The target was UPF0235 protein ENF58_00035 from Candidatus Altarchaeota.

Target sequence: MLECIREGKKGVLVDIRVIPNSKKEGLGYDKFGKRLKLRISSPATDGRANKQLIRIFSDLFGNCEIILGKFSRKKTILVRNWDIEHISRILGDRLDLGDDLDDIY

Starting minibinder sequence: MTPEELVEKIELLGYEVDEEMMELINLVFELEEKYDLDEETKYKFYDAVLEAIQEYGSNVTKETVYAIFRALIN

The two are predicted to dock like this:
């Protein structure tokens, strides 16, 4: 079980590091930072990264919200109405384990 | 953010807000007002306090809040 996916009292908490302005969207894992890496196309400014993050997780799991990190690339979201095993399976199936791959041109 | 919103976030993370926790919350908002913190710094402060609560639980004190605050404005 990934350390970034954890049981909370009100639902499941997911710790994320957002990588904005990415040419290719994807989900990876930062083993050293112990966070999901979420690559998104939206810029970090004007709340657009937050909206895209919430849209992606709501499309997968429904009812979710950002608890920590409104102005930070390090975020924690709360996912309601699903158990940790379901969430871990769905996120695990989508992982690109080479997320440290350099997208540098 | 309001004190009520910070209470809600603490509860969503799984912690109860007793009188001692309310004193910590009130201190956060006193410091942000006294030092006229900008919006981004305010949210970094809230996030750091929430992270401290997750790590230390009931061991978080006013001294913890002051230490976080000093680190932010340094």
């Amino acid at each position: 079980m990934l350390e970034c996916i954890r049981e909370g009292k009100k639902g499941v908490l997911v710790d994320i590091r957002v990588i904005p302005n990415s040419k290719k969207e994807g989900l990876g894992y930062d083993k050293f930072g112990k966070r999901l890496k979420l690559r998104i196309s939206s810029p970090a400014t004007d709340g657009r990264a937050n909206k895209q993050l919430i849209r992606i997780f709501s499309d997968l799991f429904g009812n979710c919200e950002i608890i920590l990190g409104k102005f930070s690339r390090k975020k924690t979201i709360l996912v309601r109405n699903w158990d940790i095993e379901h969430i871990s399976r769905i996120l695990g199936d989508r992982l690109d384990l080479g997320d440290d791959l350099d997208d540098i041109y | 953010m309001t004190p009520e919103e910070l209470v809600e976030k603490i509860e969503l993370l799984g912690y109860e807000v007793d009188e001692e926790m309310m004193e910590l919350i009130n201190l956060v908002f006193e410091l942000e007002e006294k030092y006229d913190l900008d919006e981004e710094t305010k949210y970094k402060f809230y996030d750091a306090v929430l992270e401290a609560i997750q790590e230390y639980g009931s061991n978080v004190t006013k001294e913890t809040v002051y230490a976080i605050f000093r680190a932010l404005i340094n």

Every structure and every effect on binding described here was predicted by computation, not measured.

The first variant changed the binder's glutamate 11 to threonine and leucine 13 to alanine, and predicted affinity fell against the starting design, the initial baseline. In the binder's first helix, Glu11 had made no lasting contact, while Leu13 had rested against the target's Leu13 and Ile67. The variant could not be placed reliably on the target. Alanine may have been too small to cover that hydrophobic patch, though the two mutations were not separated.

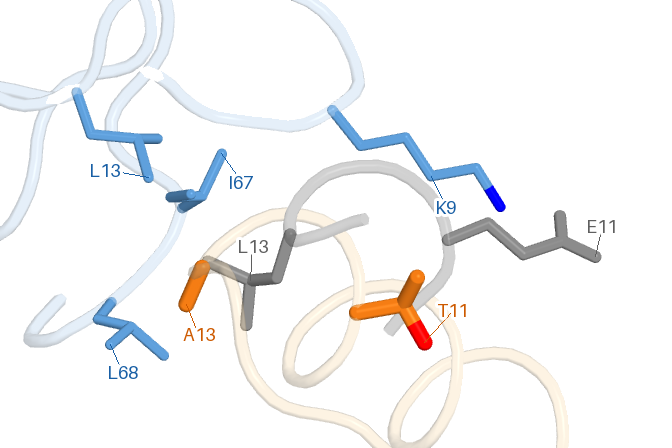
Binder leucine 13 to alanine and glutamate 11 to threonine near target Lys9, Leu13 and Ile67, with old side chains gray, new ones orange and target residues blue. Dashes in these pictures mark polar contacts in a single prediction; some don't hold up in repeat predictions, and the text doesn't count them.

Mutating leucine 12 to glutamine and tyrosine 43 to phenylalanine was predicted to destabilize the complex. Leu12 had lain against target Lys10, Ile67 and Leu78, and Tyr43, in the third helix, against target Lys70 and Phe71. No dependable binding geometry emerged, so either a polar amide among nonpolar neighbors or the missing hydroxyl could have been responsible.

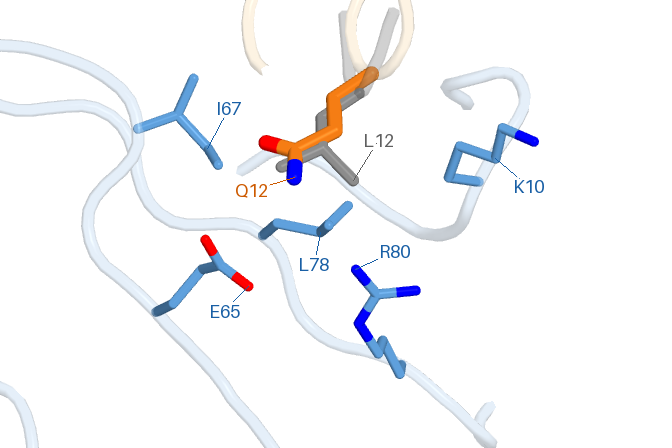
Leucine 12 to glutamine, overlaid on the baseline pose, with target Lys10, Ile67 and Leu78.

For leucine 13 to isoleucine with aspartate 47 to asparagine, the predicted effect was negative. The binder's Asp47 had touched target Leu68 and hydrogen-bonded to the backbone of target Gly69. Asparagine is generally a weaker acceptor, and isoleucine presents a different shape to the hydrophobic patch. Either might have mattered, but the new contacts were uncertain.

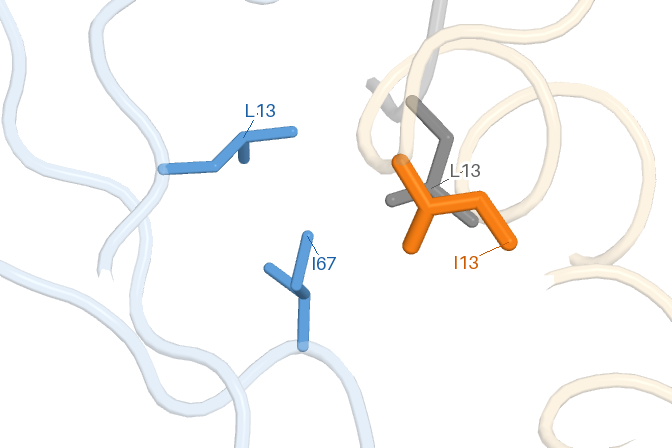
Binder leucine 13 to isoleucine beside the target's Leu13 and Ile67.

When leucine 12 to glutamine was paired with glutamate 39 to arginine, predicted affinity dropped. Glu39 had only grazed target Phe71, and the variant had no well-defined placement. Both variants carrying Gln12 fared poorly, suggesting a preference for a nonpolar side chain there, although neither tested it alone.

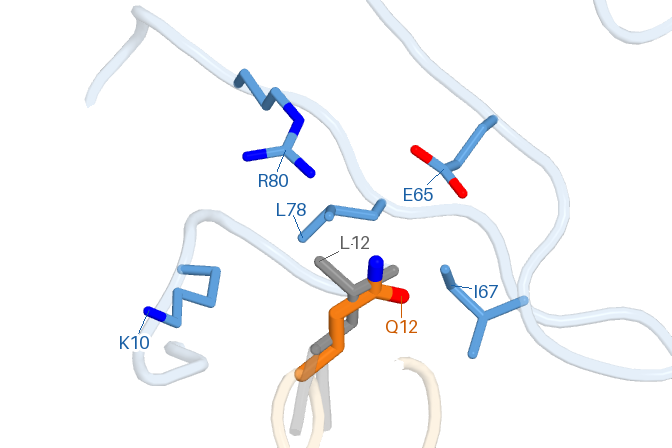
Leucine 12 to glutamine, superimposed on the baseline pose, among target Lys10, Ile67, Leu78 and Arg80.

The single mutation of glycine 14 to glutamine lowered predicted affinity. Gly14 sat in the loop after the first helix, just brushing target Lys9. That faint contact did not explain the result, and the variant's position was unresolved. Glycine allows backbone angles that other residues disfavor, which this loop may have needed.

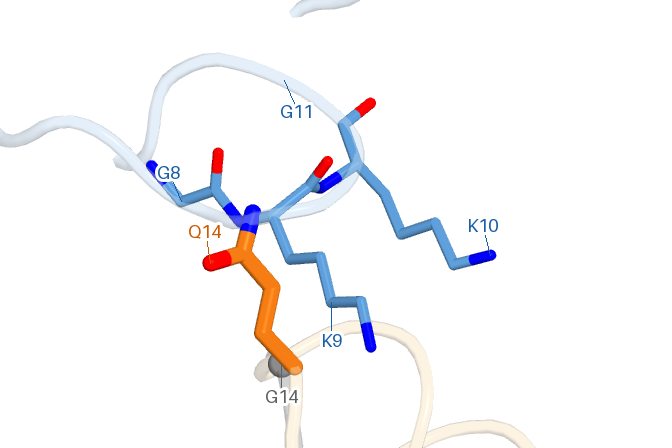
Glycine 14 to glutamine, overlaid on the baseline pose, near target Gly8, Lys9 and Lys10.

Changing glutamate 11 to tryptophan and glycine 14 to tryptophan had a negative predicted effect. Neither original residue had offered much contact, and the two large rings produced no convincing arrangement with the target. Losing the loop glycine was again a plausible cause. The starting design remained the baseline.

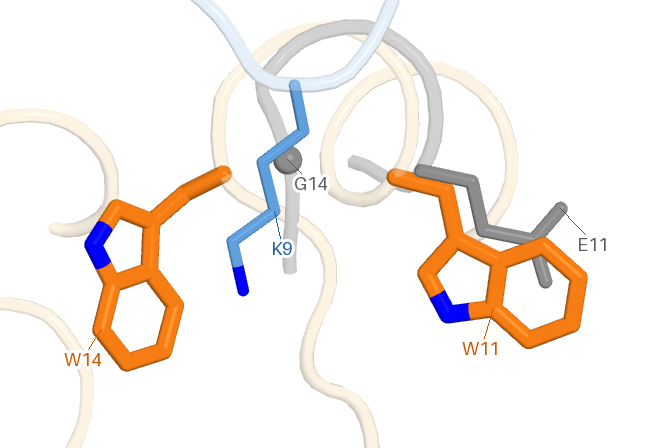
Glycine 14 to tryptophan and glutamate 11 to tryptophan beside target Lys9.

With lysine 9 to arginine and leucine 12 to isoleucine in the binder's first helix, predicted affinity rose. Arg9 kept lysine's hydrogen bond to the backbone of target Ile67 and also packed against that residue. Ile12 retained the contacts with target Lys10, Ile67 and Leu78, while its backbone gained a hydrogen bond to the backbone of target Lys9.

Elsewhere, salt bridges formed from binder Glu8 to target Arg80 and from binder Glu39 to target Lys70. Together, these conservative mutations may have seated both helices more snugly, and both entered the baseline.

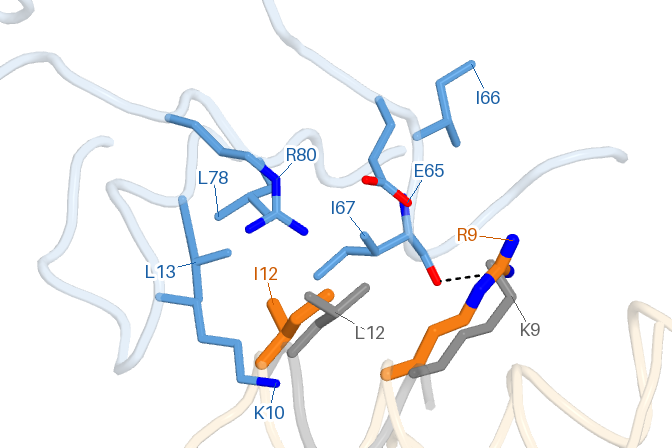
Leucine 12 to isoleucine and lysine 9 to arginine with target Lys10, Ile67, Leu78 and Arg80.

A variant combining isoleucine 12 to aspartate and aspartate 47 to arginine was predicted to destabilize the complex severely. Its contacts could not be established, but the old ones suggested two problems. Aspartate brought a charge to the site facing target Ile67 and Leu78, and arginine's side chain could not accept a hydrogen bond from the backbone of target Gly69.

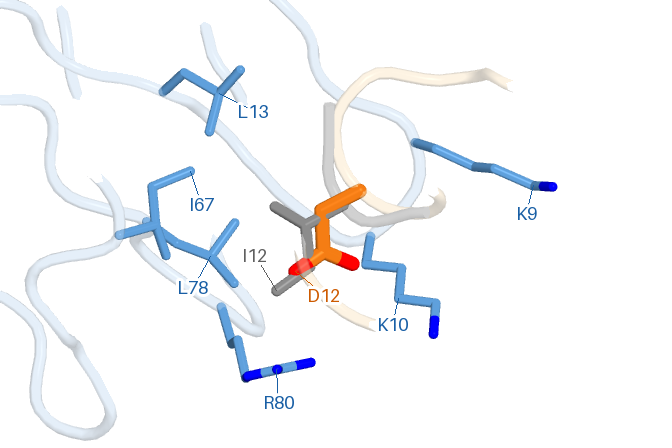
Isoleucine 12 to aspartate, superimposed on the baseline pose, near target Lys10, Ile67 and Leu78.

Glutamate 8 to methionine, together with glutamate 39 to aspartate, reduced predicted affinity. Met8 lost the salt bridge to target Arg80 and found no consistent partner. Glu39 had paired with target Lys70 and leaned on Phe71 beside it, whereas Asp39 scarcely reached either. Keeping the charge was apparently not enough to keep that bridge once the side chain was a carbon shorter.

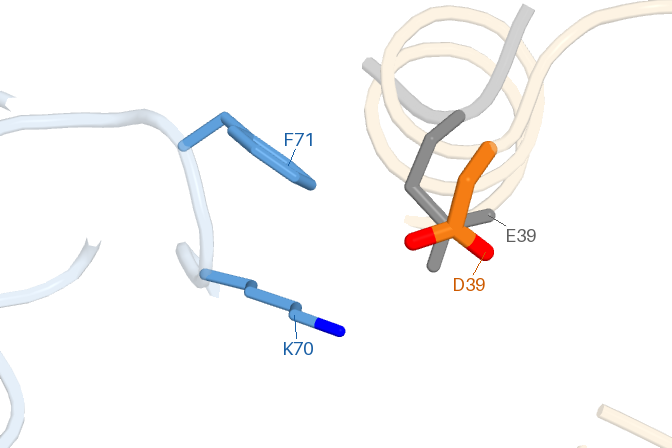
Glutamate 39 to aspartate next to target Lys70 and Phe71.

After mutation of arginine 9 to methionine and glutamate 40 to leucine, predicted affinity fell sharply. Methionine could not reproduce Arg9's hydrogen bond to the backbone of target Ile67. Glu40 had rested on target Phe71, and although leucine might seem a natural partner for an aromatic ring, the pair gave no trustworthy model of the complex in which to judge it.

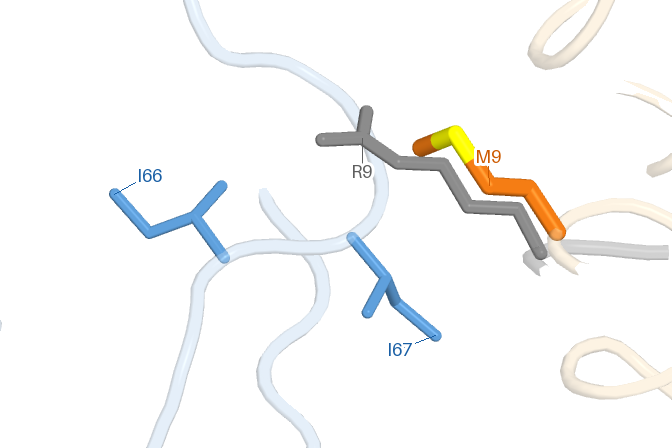
Arginine 9 to methionine alongside target Ile66 and Ile67.

On its own, leucine 13 to phenylalanine was predicted to stabilize the complex. In the baseline, the binder's Leu13 had packed only against target Ile67, but Phe13 spanned the target's Leu13, Ile67, Leu68 and Thr76. The broader ring probably covered this largely nonpolar strand surface more fully.

Other binder contacts shifted too: Glu51 came to rest on target Leu68, Leu50 left it, and Ile12 lost its contact with target Ile67. Phe13 joined Arg9 and Ile12 in the baseline.

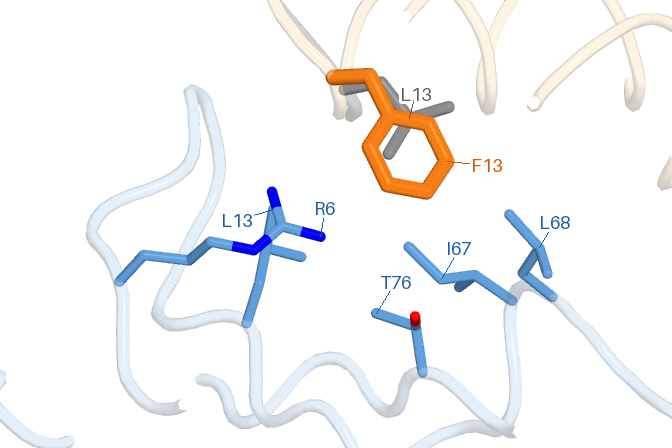
Binder leucine 13 to phenylalanine among target Leu13, Ile67, Leu68 and Thr76.

Glutamate 40 to tryptophan plus aspartate 47 to phenylalanine had a strongly negative predicted effect. Phenylalanine had no polar group to replace Asp47's hydrogen bond to target Gly69, and the two rings may have crowded the target between Leu68 and Phe71. With the binder's placement uncertain, neither explanation could be confirmed.

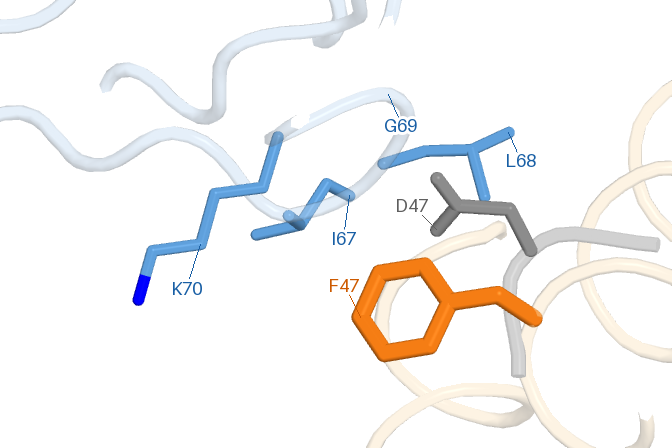
Aspartate 47 to phenylalanine near target Leu68, Gly69 and Lys70.

When phenylalanine 13 was mutated to glutamate, predicted affinity plunged. No reliable bound structure was obtained, but as the only mutation it showed how much depended on this position. A carboxylate is costly to remove from water, and the patch around target Leu13, Ile67 and Leu68 presumably offered little in return.

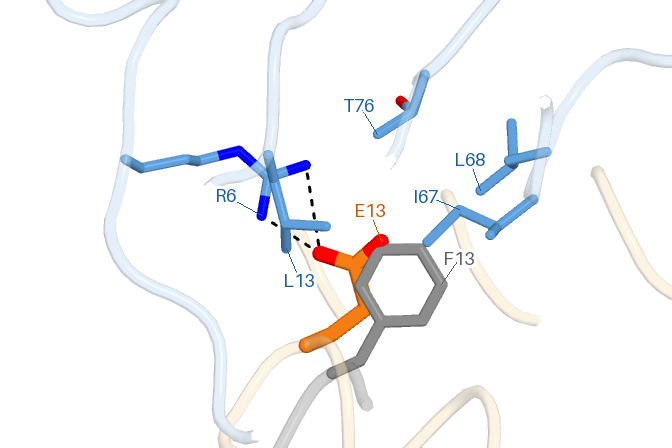
Phenylalanine 13 to glutamate with target Arg6, Leu13, Ile67 and Leu68.

For valine 7 to alanine and glutamate 11 to tyrosine, both in the first helix, the predicted effect was positive. Position 7 made no persistent target contact before or after. Glu11 had only skimmed target Lys9, whereas Tyr11 lay against both Lys9 and Lys10 of that target loop. An aromatic ring can pack along the hydrocarbon stems of lysines, making Tyr11 the likelier contributor, though it was not tested alone. Both mutations were carried into the baseline.

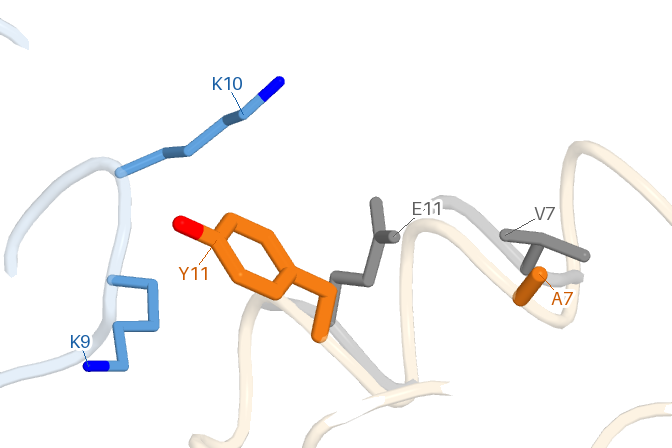
Glutamate 11 to tyrosine and valine 7 to alanine with target Lys9 and Lys10.

Shortening glutamate 40 to aspartate and leucine 50 to alanine was predicted to destabilize the complex greatly. In this baseline, Glu40 lay on target Phe71 and Leu50 was again touching target Leu68. The variant's contacts were unclear, but trimming both side chains may have deprived the third helix of support at two points.

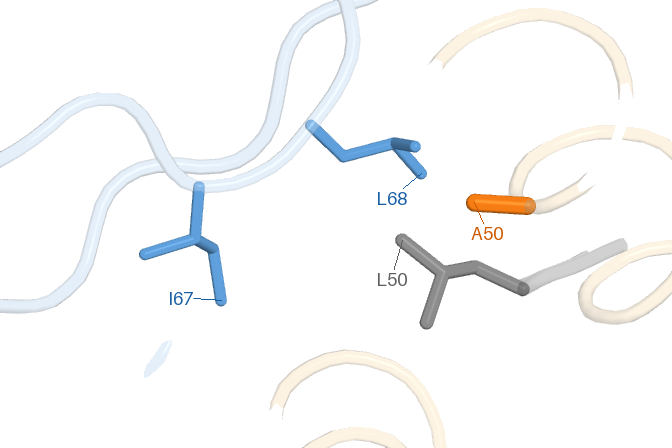
Leucine 50 to alanine beside target Ile67 and Leu68.

With glycine 14 to glutamine and glutamate 39 to lysine, predicted affinity fell steeply. Gln14 gained a hydrogen bond to the backbone of target Glu7. Lys39 still touched target Phe71, but put a positive charge near target Lys70, where there had been a salt bridge. Repulsion probably contributed, although Gln14 had also been unfavorable alone in the starting design.

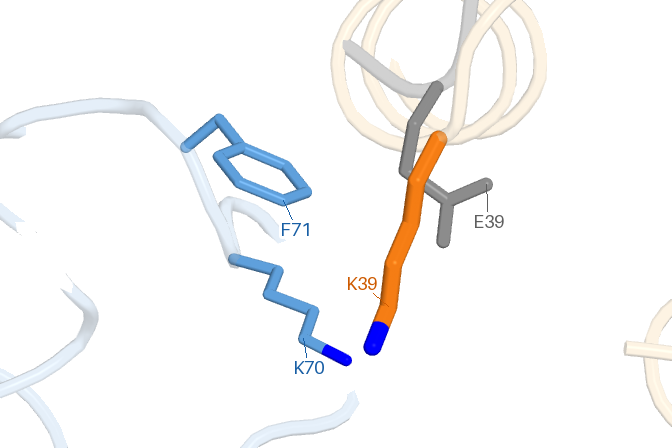
Glutamate 39 to lysine alongside target Lys70 and Phe71.

Mutating glycine 14 to proline and glutamine 54 to asparagine had a large negative predicted effect. Gln54, in the third helix, had hydrogen-bonded to target Arg6, and the shorter asparagine may not have reached it. Proline may also have strained the loop. The variant settled into no clear binding mode that could distinguish these possibilities.

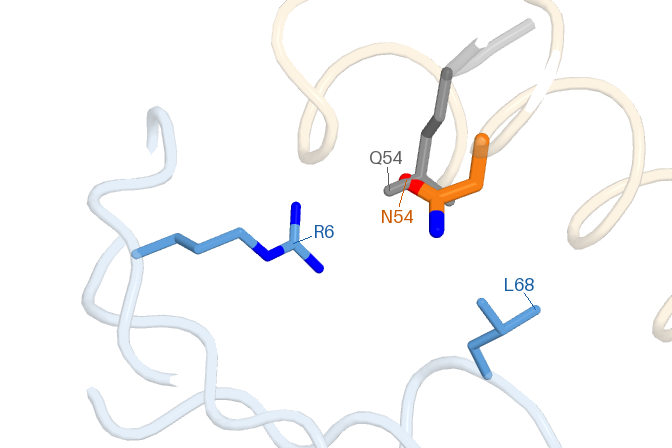
Glutamine 54 to asparagine near target Arg6 and Leu68.

Returning phenylalanine 13 to leucine while changing leucine 50 to histidine lowered predicted affinity substantially. The restored leucine touched target Leu13, Ile67 and Leu68, but missed target Arg6 and Thr76, both of which the ring had reached in this baseline. His50 stayed against target Leu68, yet binder Glu51 lost that contact and Gln54 lost its hydrogen bond to target Arg6. The result fitted the earlier preference for phenylalanine, though histidine may have added to the loss.

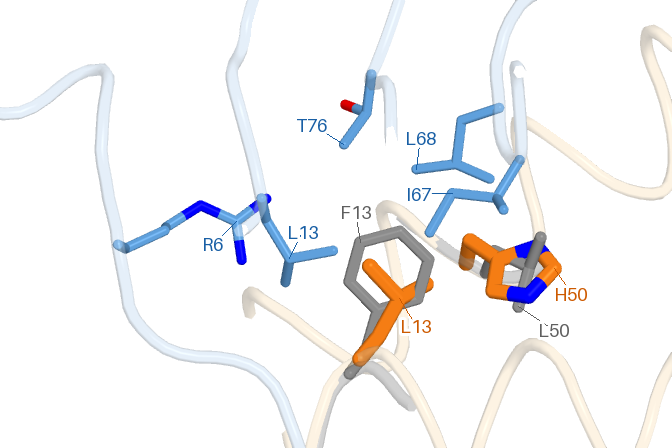
Phenylalanine 13 to leucine and leucine 50 to histidine with target Arg6, Leu13, Leu68 and Thr76.

The best design overall carried valine 7 to alanine, lysine 9 to arginine, glutamate 11 to tyrosine, leucine 12 to isoleucine and leucine 13 to phenylalanine. Its predicted affinity was far above that of the starting design, and its interface was modelled with confidence.

Final sequence: MTPEELAERIYIFGYEVDEEMMELINLVFELEEKYDLDEETKYKFYDAVLEAIQEYGSNVTKETVYAIFRALIN

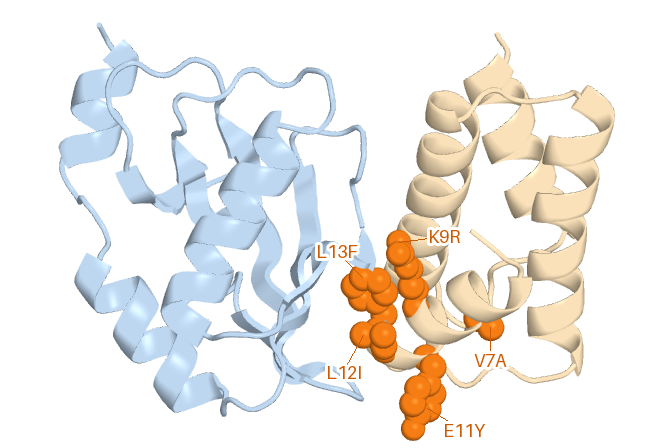
The whole final complex, with the target pale blue, the binder pale orange and side chains that differ from the start as orange spheres.

Against this target, the predictions favored a first helix that covered the nonpolar strand surface. The clearest preference was for phenylalanine at binder position 13, reaching target Arg6, Leu13, Ile67, Leu68 and Thr76. Paired mutations supported Arg9 to bond with the backbone of target Ile67, nonpolar Ile12 against target Lys10 and Leu78, and aromatic Tyr11 along target Lys9 and Lys10. An acidic residue at position 8 also appeared useful, with Glu8 forming its salt bridge to target Lys10 in the final model.

On the third helix, the favored design kept a long acidic side chain, Glu39, opposite target Lys70, with Glu40 and Tyr43 against target Phe71. Asp47 bonded to the backbone of target Gly69, Leu50 and Glu51 covered target Leu68, and Gln54 reached target Arg6.

The predictions argued against a negative charge at binder position 13 and against replacing Gly14. Less directly, since these mutations came in pairs, they disfavored polar residues at position 12, a positive charge at 39, bulky rings at 40 and 47, and shorter side chains at the third helix's contact points.